Design review of a helical minibinder against a DNA methyltransferase

This site on a DNA methyltransferase asked a binder to cover a surface made largely of loops, where hydrophobic side chains lie among charged groups and exposed backbone. Burying the former meant also accommodating their polar neighbors. All structures and binding outcomes described here were computed rather than measured.

Target sequence: MRVDIHNPGRKYRVIYADPAWKFGNRNTGGSMTSSAEAHYTVTSLEDMAALPVAQLADEHCLLVMWWVGSMPQEALDLCKAWGFRLVNMNGFVWRKLTKVNRIPVFGMGFATRAGSESALIGVRGKLGQLIKDKSVRAVIEAPVGRHSQKPHEFRKAIEKLCGDVQRIELFARESFPGWDCWGNQAPGEPANDNAEPLALAAGGEV

Starting binder: SAKEKFLPYYKKADKKQEKEGNKILKKFEKEMDKLEKNGGSQEDYRKVDFDTHQKLEKLEEDFMEVVNAKAEKLKKEEEAAQ

In silico complex, binder last:
């Protein structure tokens, strides 16, 4: 269900985020500021840090946030600004594969060939209150889909890790059962609860 | 098999990605050298780093689109032949 994070109506034990890491200069091209993507791409670190994410967190809350190697300090700053203590910079690691044949991917990177992306884990409250399955592994091999969206396997891993609790995805591009969502590309209208499927979600295929 | 046909294609596509990626990285090094010589700000360095990372991500995305499409095509052709 899509949520207005300024008036969410509930607290979450899991917050999952894939921020659009951009350098924060506003695009000053005059009449070019009206698109949803243009709004999102001008969001600075300061604007993201000011989002009311801390008020979404329950007494005990796990943050899982994707970050990029070119902006590691910004990821740490955002984690702290949202009210989370960093626990593990590599809490989840995506080892990228091809579809069908599941061959390891080696992209291009600085100094070394690329092949993975990482999410940090932050905590509000007590980590021990959040973990229901201690066997969940950090490194998950999964295929690269269209637009390099993070694999759904990580949502399933978080569900296993934390159990049946309230979960929200920030900067969402699709909606998924058992997850509230927020983002300028998130489907549907904001709602107060999960009573109805998001009719505008179109299944989230990309 | 579809996988046997795919592997040579994948290796060739990966070499092309490596060539293009090395061109992007060479331009990155020239831009960093220019900033160092001219006394660029911390923000200037970080912008060049970020912009280069974006180009490498786009290159990987384009590579993945091509190789994934080929793998699906070969799998469908194999299934249709059985």
């Amino acid at each position: 269900m899509r949520v207005d994070i300024h008036n969410p109506g509930r607290k979450y034990r899991v917050i999952y985020a894939d921020p659009a890491w951009k350098f924060g200069n506003r695009n000053t091209g005059g009449s070019m500021t009206s698109s949803a993507e243009a709004h999102y791409t001008v969001t600075s670190l300061e604007d993201m840090a000011a989002l009311p994410v801390a008020q979404l967190a329950d007494e005990h809350c796990l943050l899982v946030m994707w970050w990029v190697g070119s902006m590691p300090q910004e990821a740490l700053d955002l984690c702290k600004a949202w009210g989370f203590r960093l626990v593990n910079m590599n809490g989840f690691v995506w080892r990228k594969l091809t579809k069908v044949n599941r061959i390891p991917v080696f992209g291009m990177g600085f100094a070394t060939r690329a092949g993975s992306e990482s999410a940090l884990i932050g905590v509000r409250g007590k980590l021990g209150q959040l973990i229901k399955d201690k066997s969940v592994r950090a490194v998950i091999e999964a295929p690269v889909g269209r637009h390099s969206q993070k694999p759904h396997e990580f949502r399933k891993a978080i569900e296993k890790l934390c159990g049946d609790v309230q979960r929200i995805e920030l900067f969402a591009r699709e909606s998924f059962p058992g997850w509230d969502c927020w983002g300028n590309q998130a489907p549907g209208e904001p709602a107060n609860d999960n009573a109805e499927p998001l009719a505008l979600a179109a299944g989230g295929e990309v | 098999s579809a996988k046997e046909k795919f592997l040579p294609y994948y290796k060739k596509a990966d070499k092309k990605q490596e060539k293009e990626g090395n061109k992007i990285l060479k331009k990155f090094e020239k831009e960093m050298d220019k900033l160092e010589k001219n006394g660029g700000s911390q923000e200037d360095y970080r912008k060049v780093d970020f912009d280069t990372h974006q180009k490498l991500e786009k290159l990987e995305e384009d590579f993945m689109e091509v190789v994934n499409a080929k793998a699906e095509k070969l799998k469908k052709e194999e299934e249709a032949a059985q």

The starting design met the target with two helices. Helix 1 followed the target loop from Asn101 to Arg113, while helix 2 ran from target Phe23 past Phe110 to Val100. Each step mutated the current lead, meaning the best binder so far, and was compared with it.

Step 1 made Phe6His in helix 1, where the phenyl ring lay against target Asn101 and Ile103. Predicted affinity fell far below that of the starting design. Histidine held no steady contact, and binder Glu18 lost its salt bridge to target Arg113. The smaller, more polar ring probably covered Ile103 poorly.

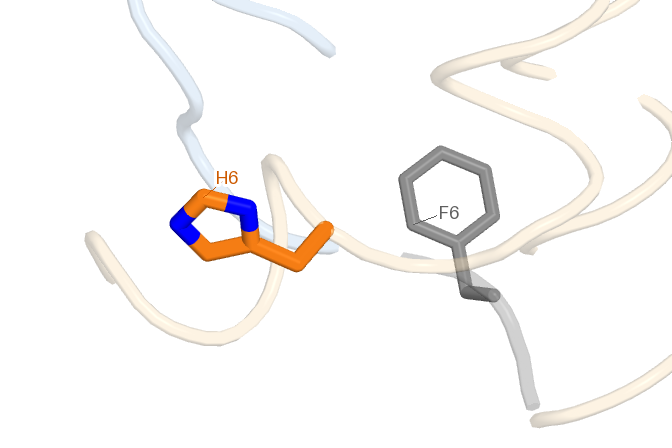
Phe6His, with the old side chain (gray) overlaid on the new (orange) and no target residue (blue in other close-ups) near enough to draw. These views use one predicted model apiece and draw its polar contacts as dashes; the text follows the consensus of the predictions, so the two can differ.

Step 2 made Ala71Leu in helix 2, where alanine touched target Val100. According to the prediction, the variant bound far worse than the current lead. It could not be placed reliably on the target, so crowding by leucine was only a possible explanation.

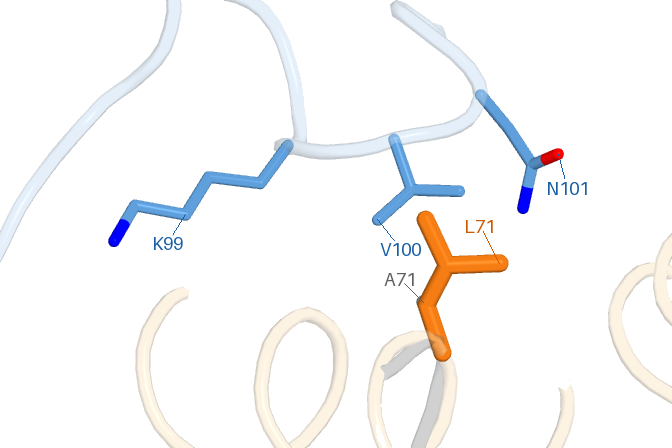
Ala71Leu laid onto the earlier pose, beside target Lys99, Val100 and Asn101.

Step 3 made Leu25Met+Arg46Asn. Leu25 touched target Phe110, while Arg46 lay against target Phe23 and formed a salt bridge with Glu74. The computed consequence for complex formation was a loss. Both replacements kept their aromatic partners, but the salt bridge disappeared. That plausibly contributed, although neither mutation was tested alone.

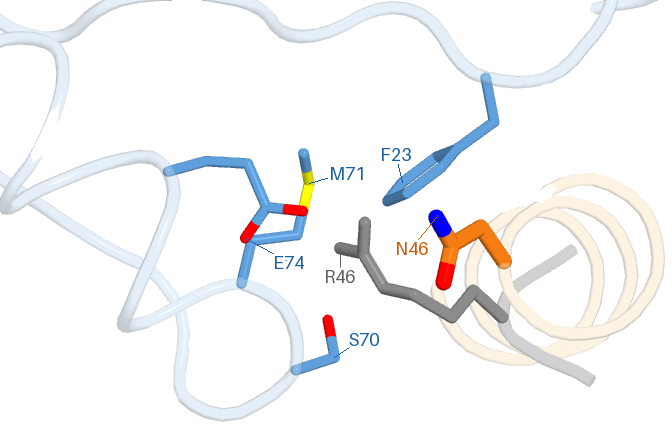
Arg46Asn with target Phe23, Ser70, Met71 and Glu74.

Step 4 made Phe50Asn+Gln54Lys in helix 2. Phe50 sat among target Trp21, Lys22, Phe23 and Met71, whereas Gln54 had no steady partner. When the pair was modeled, the complex was destabilized. Each new residue reached only Phe23, suggesting that two polar side chains could not replace the ring on this largely hydrophobic patch.

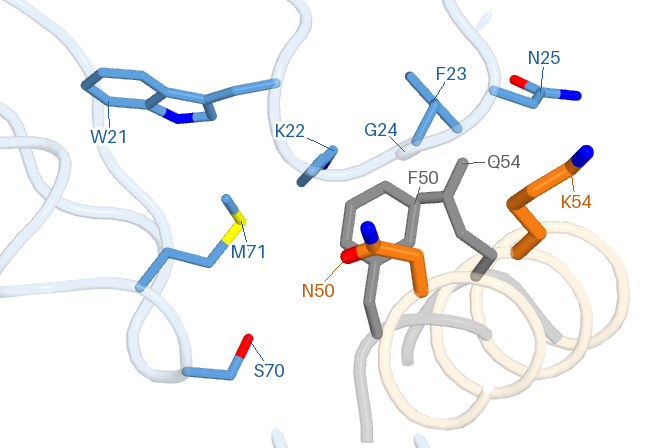
Phe50Asn+Gln54Lys with target Trp21, Lys22, Phe23 and Met71.

Step 5 made Phe28His+Glu60Ala. Phe28 touched target Phe110, and Glu60 paired with target Lys96 and lay against Gly107. Predicted affinity stayed about level with the current lead, which was retained. His28 still met Phe110, while Ala60 had no steady contact. Unless the mutations offset each other, the salt bridge was probably worth little.

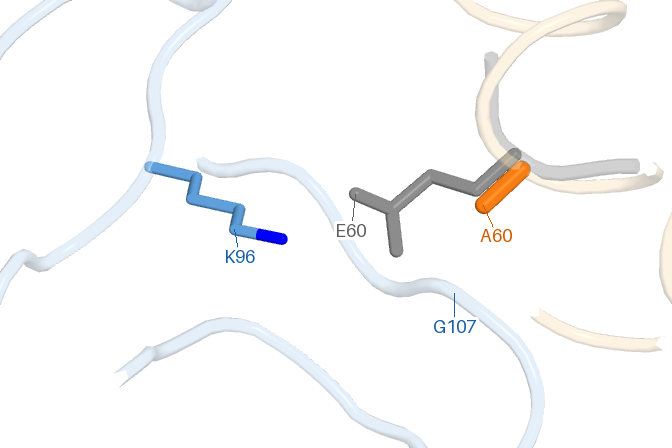
Glu60Ala with target Lys96 and Gly107.

Step 6 made Glu60Phe, again replacing the partner of target Lys96 and Gly107. The variant was predicted to bind better and became the current lead. The ring lay against target Lys96, Val105, Phe106, Gly107 and Val144. Binder Tyr10 also reached Val105, while binder Glu18 lost its salt bridge to target Arg113. Burying nonpolar surface apparently outweighed the lost charge pairs.

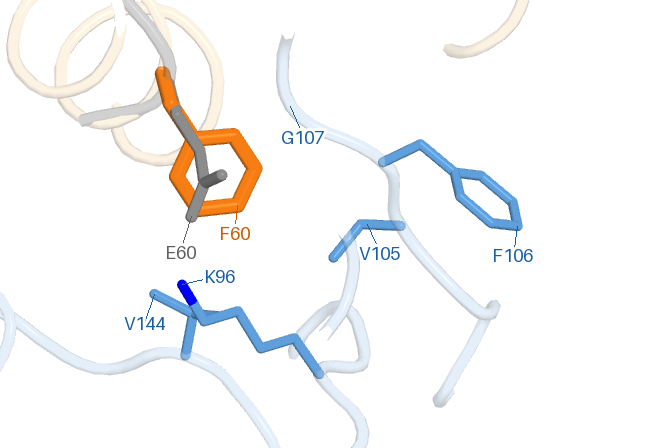
Glu60Phe with target Lys96, Val105, Phe106, Gly107 and Val144.

Step 7 made Tyr10Met+Phe50Trp. Tyr10 touched target Thr98, Ile103 and Val105 and hydrogen-bonded to the Pro104 backbone; Phe50 now touched target Lys22, Phe23 and Met71. The computed result was a gain in complex formation, and both mutations joined Glu60Phe in the current lead. Met10 kept the packing without the hydrogen bond. Trp50 added target Trp21 and Ser70, and binder Asp49 gained a hydrogen bond to Ser70. The larger indole may have filled the patch better, but the credit belonged to the pair.

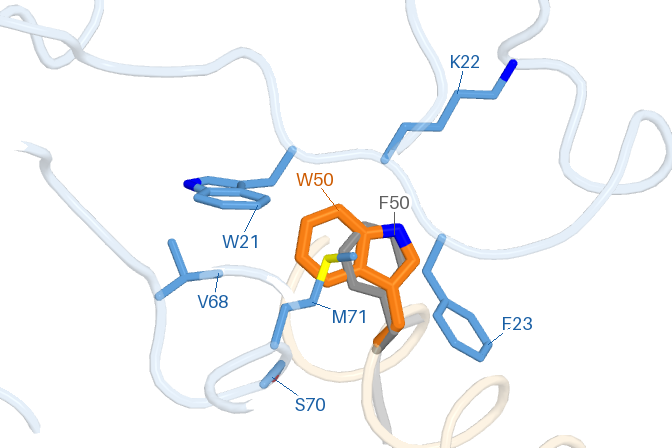
Phe50Trp with target Trp21, Lys22, Phe23, Ser70 and Met71.

Step 8 made Arg46Ser+Ala71Ile. Arg46 engaged target Phe23, Glu74 and the Ser70 backbone, and Ala71 touched target Val100. In the model, the pair destabilized the complex. Ile71 added target Asn101, but Ser46 held none of the arginine's contacts. Either losing arginine or enlarging position 71 could have been responsible, in keeping with steps 3 and 2.

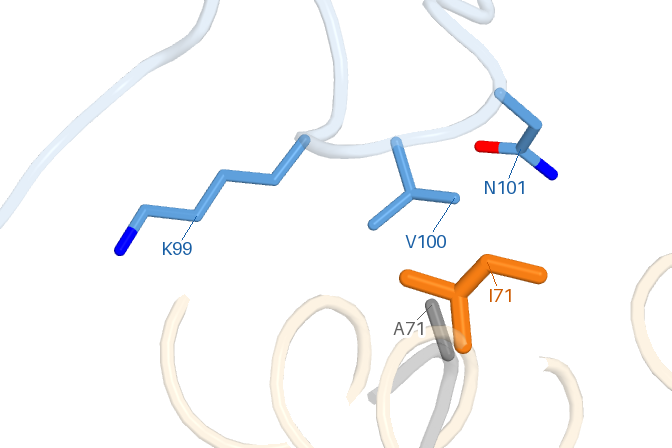
Ala71Ile with target Lys99, Val100 and Asn101.

Step 9 made Asn68Asp in helix 2, where the amide hydrogen-bonded to the backbone of target Lys99 and Val144. Predicted affinity hardly moved, and the mutation was not kept. Aspartate only grazed those residues and target Thr98, so the hydrogen bonds may have offered little advantage over bonds to water.

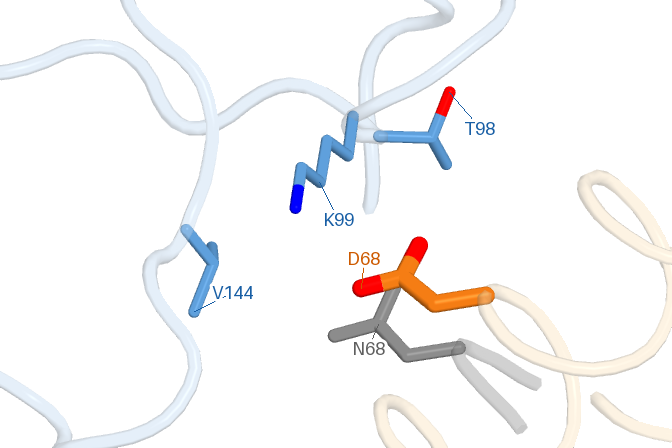
Asn68Asp with target Thr98, Lys99 and Val144.

Step 10 made Phe60Tyr at the ring lying between target Lys96, Val144 and residues 105 to 107. According to the prediction, the variant bound worse than the current lead. Tyrosine lost Val144 and kept the rest. Its hydroxyl may have been costly to bury, or may have displaced the ring.

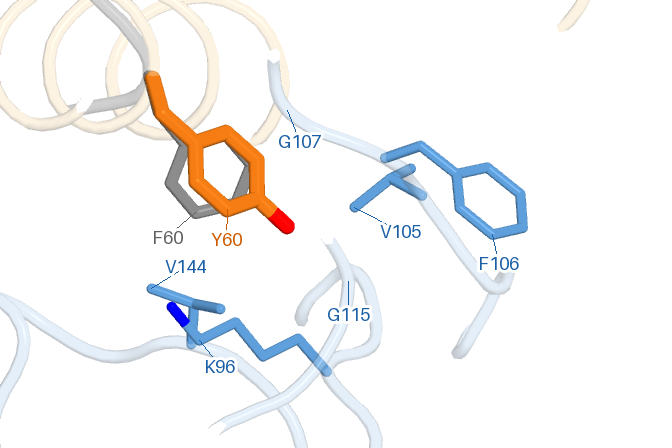
Phe60Tyr with target Lys96, Val105, Phe106, Gly107 and Val144.

Step 11 made Ala71Gly, removing the methyl group that met target Val100. This made little difference to computed complex formation, and alanine stayed. Glycine only brushed Val100, suggesting that the contact had contributed little.

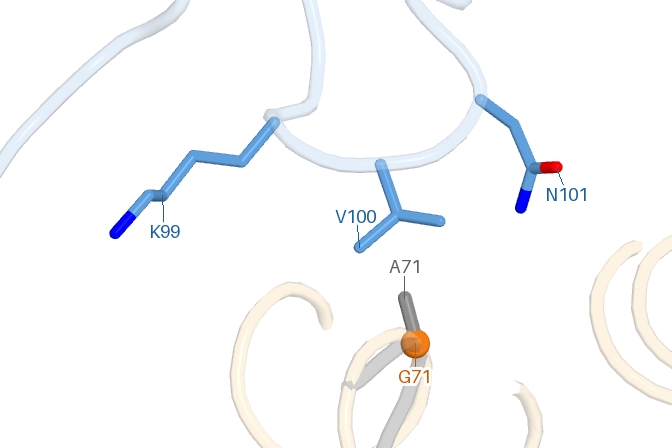
Ala71Gly with target Lys99, Val100 and Asn101.

Step 12 made Phe6Gln+Gln17Asp in helix 1. Phe6 touched target Ile103, while Gln17 hydrogen-bonded to the target Phe106 backbone and lay against Gly107 and Met108. When the pair was modeled, the complex was strongly destabilized. Gln6 had no steady partner, and Asp17 only skimmed the loop. Aspartate is shorter and lacks the amide donor, but step 1 suggested that losing Phe6 could itself explain much of the decline.

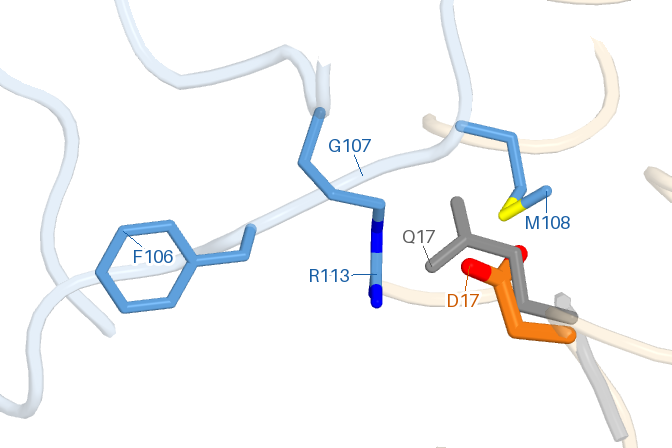
Gln17Asp with target Phe106, Gly107, Met108 and Arg113.

Step 13 made Glu18Arg in helix 1, where glutamate rested on target Met108. Predicted affinity declined sharply, and no reliable binding geometry emerged. Repulsion from nearby target Arg113 was plausible, but there were no contacts to confirm it.

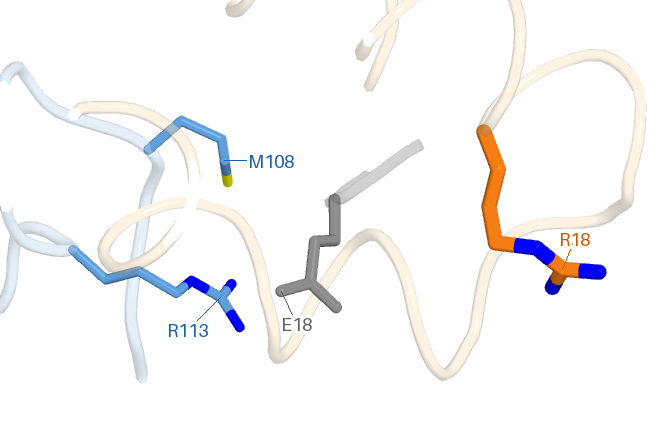
Glu18Arg laid onto the earlier pose, beside target Met108 and Arg113.

Step 14 made Glu18Tyr+Lys47Trp, at residues touching target Met108 and Phe23, respectively. The variant was predicted to bind far worse than the current lead. Its placement was too uncertain to show whether one or both of the bulky rings caused the loss.

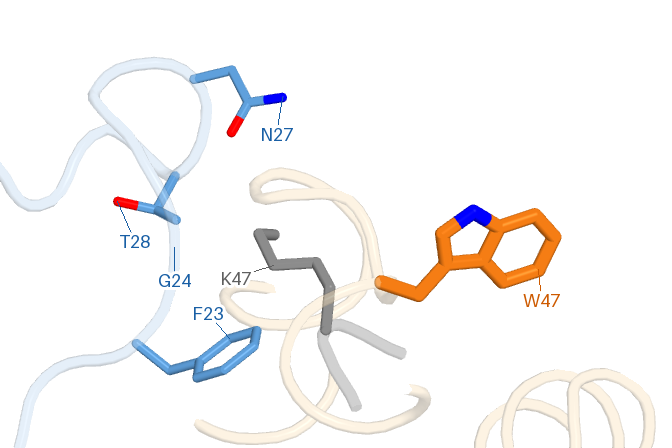
Lys47Trp laid onto the earlier pose, beside target Phe23, Gly24, Asn27 and Thr28.

Step 15 made Trp50Leu+Val67Leu. Trp50 spanned target Trp21, Lys22, Phe23, Ser70 and Met71, while Val67 grazed target Thr98. The computed consequence was a loss in complex formation. Leu50 gave up target residues 21 to 23 and met Tyr40, binder Asp49 lost its hydrogen bond, and Leu67 remained peripheral. Together with step 4, this suggested that position 50 needed aromatic breadth as well as hydrophobicity.

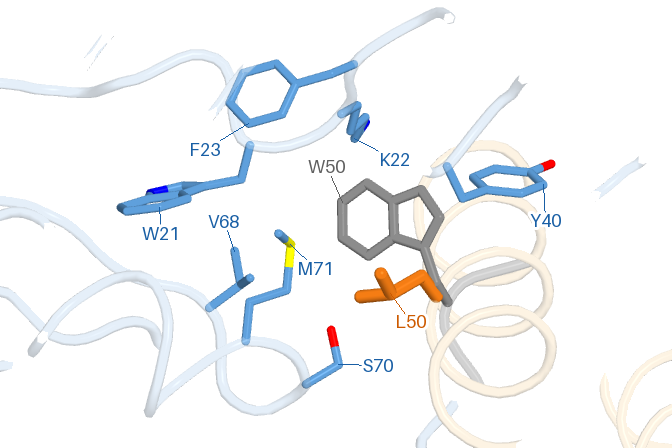
Trp50Leu with target Trp21, Phe23, Tyr40, Ser70 and Met71.

Step 16 made Gly21Ile in helix 1, where glycine lightly touched target Met108. When it was modeled, the complex was greatly destabilized. Isoleucine met target Met108 and Arg113, but binder Gln17 lost its hydrogen bond to target Phe106, and binder Met10 lost target Ile103. The branched side chain probably wedged the helix away from the loop.

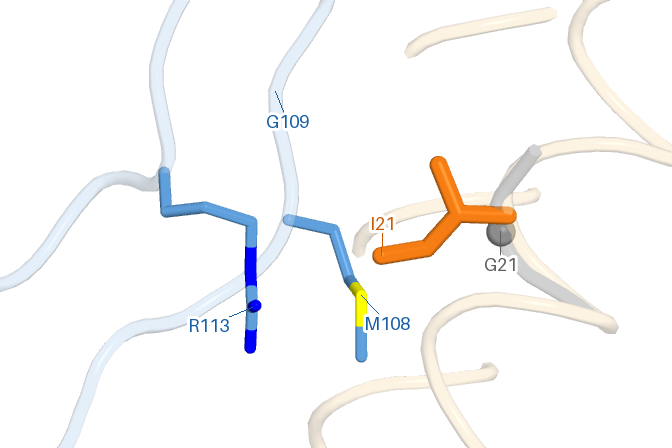
Gly21Ile with target Met108, Gly109 and Arg113.

Step 17 made Asn22Gly at the next binder residue, which also brushed target Met108. Predicted affinity showed no real departure from the current lead, which was kept. Glycine had no steady contact, and binder Glu18 regained its salt bridge to target Arg113. The asparagine appeared dispensable.

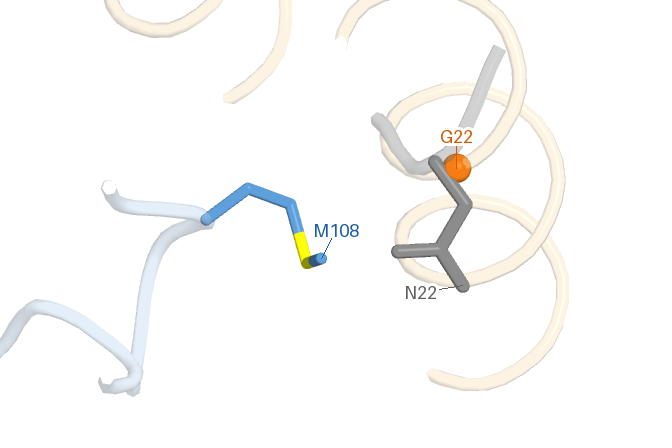
Asn22Gly with target Met108.

Step 18 made Glu18Leu+Lys47Met, replacing the charged side chains on target Met108 and Phe23. According to the prediction, the variant bound worse than the current lead. Both contacts survived, with Leu18 adding target Arg113 and Met47 adding target Gly24, but binder Asp49 and His53 lost target Ser70. The local contacts did not explain the decline, which may have reflected a shift in helix 2.

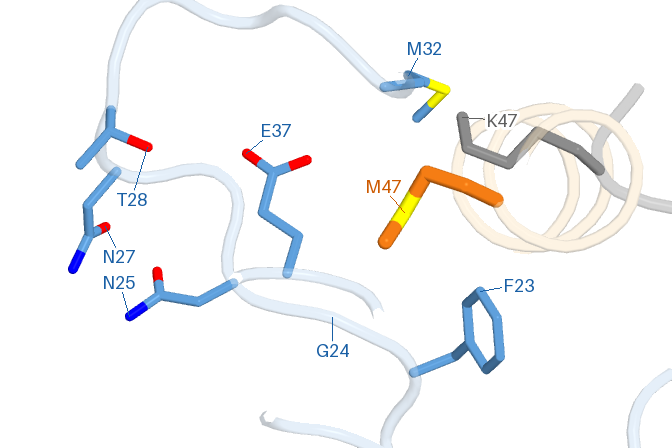
Lys47Met with target Phe23, Gly24 and their neighbors.

The best design overall was the lead from step 7, Tyr10Met+Phe50Trp+Glu60Phe. It was predicted to bind better than the start, with a confidently modeled interface.

Final binder: SAKEKFLPYMKKADKKQEKEGNKILKKFEKEMDKLEKNGGSQEDYRKVDWDTHQKLEKLFEDFMEVVNAKAEKLKKEEEAAQ

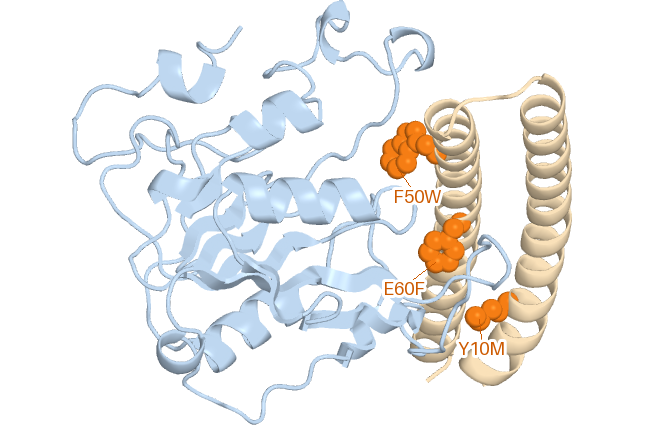
The final complex, with the target pale blue, the binder pale orange and the side chains changed from the start as orange spheres.

The predictions favored two aromatic anchors on binder helix 2. Phenylalanine at 60, against target Val105 and Val144, did better than glutamate or tyrosine. A broad ring at 50 appeared to suit the patch around target Trp21, Phe23 and Met71, and binder Arg46 appeared worth keeping opposite target Glu74, though both inferences came from paired mutations. On helix 1, the predictions favored Phe6 against target Ile103 and glycine at 21 for a close approach. Less directly, they supported a hydrophobic residue at 10 and the Gln17 amide against the target backbone. Every variant that replaced binder Glu18 fared worse, even though it made no salt bridge in the final design.

Binder positions 22 and 68 tolerated the substitutions tried, and 71 did best when small. The changes to avoid were bulk at 21 or 71, positive charge at 18, and polar replacements for the rings at 6 and 50. Added local contacts brought no predicted benefit in the variants that also lost hydrogen bonds to target Ser70 or the Phe106 backbone.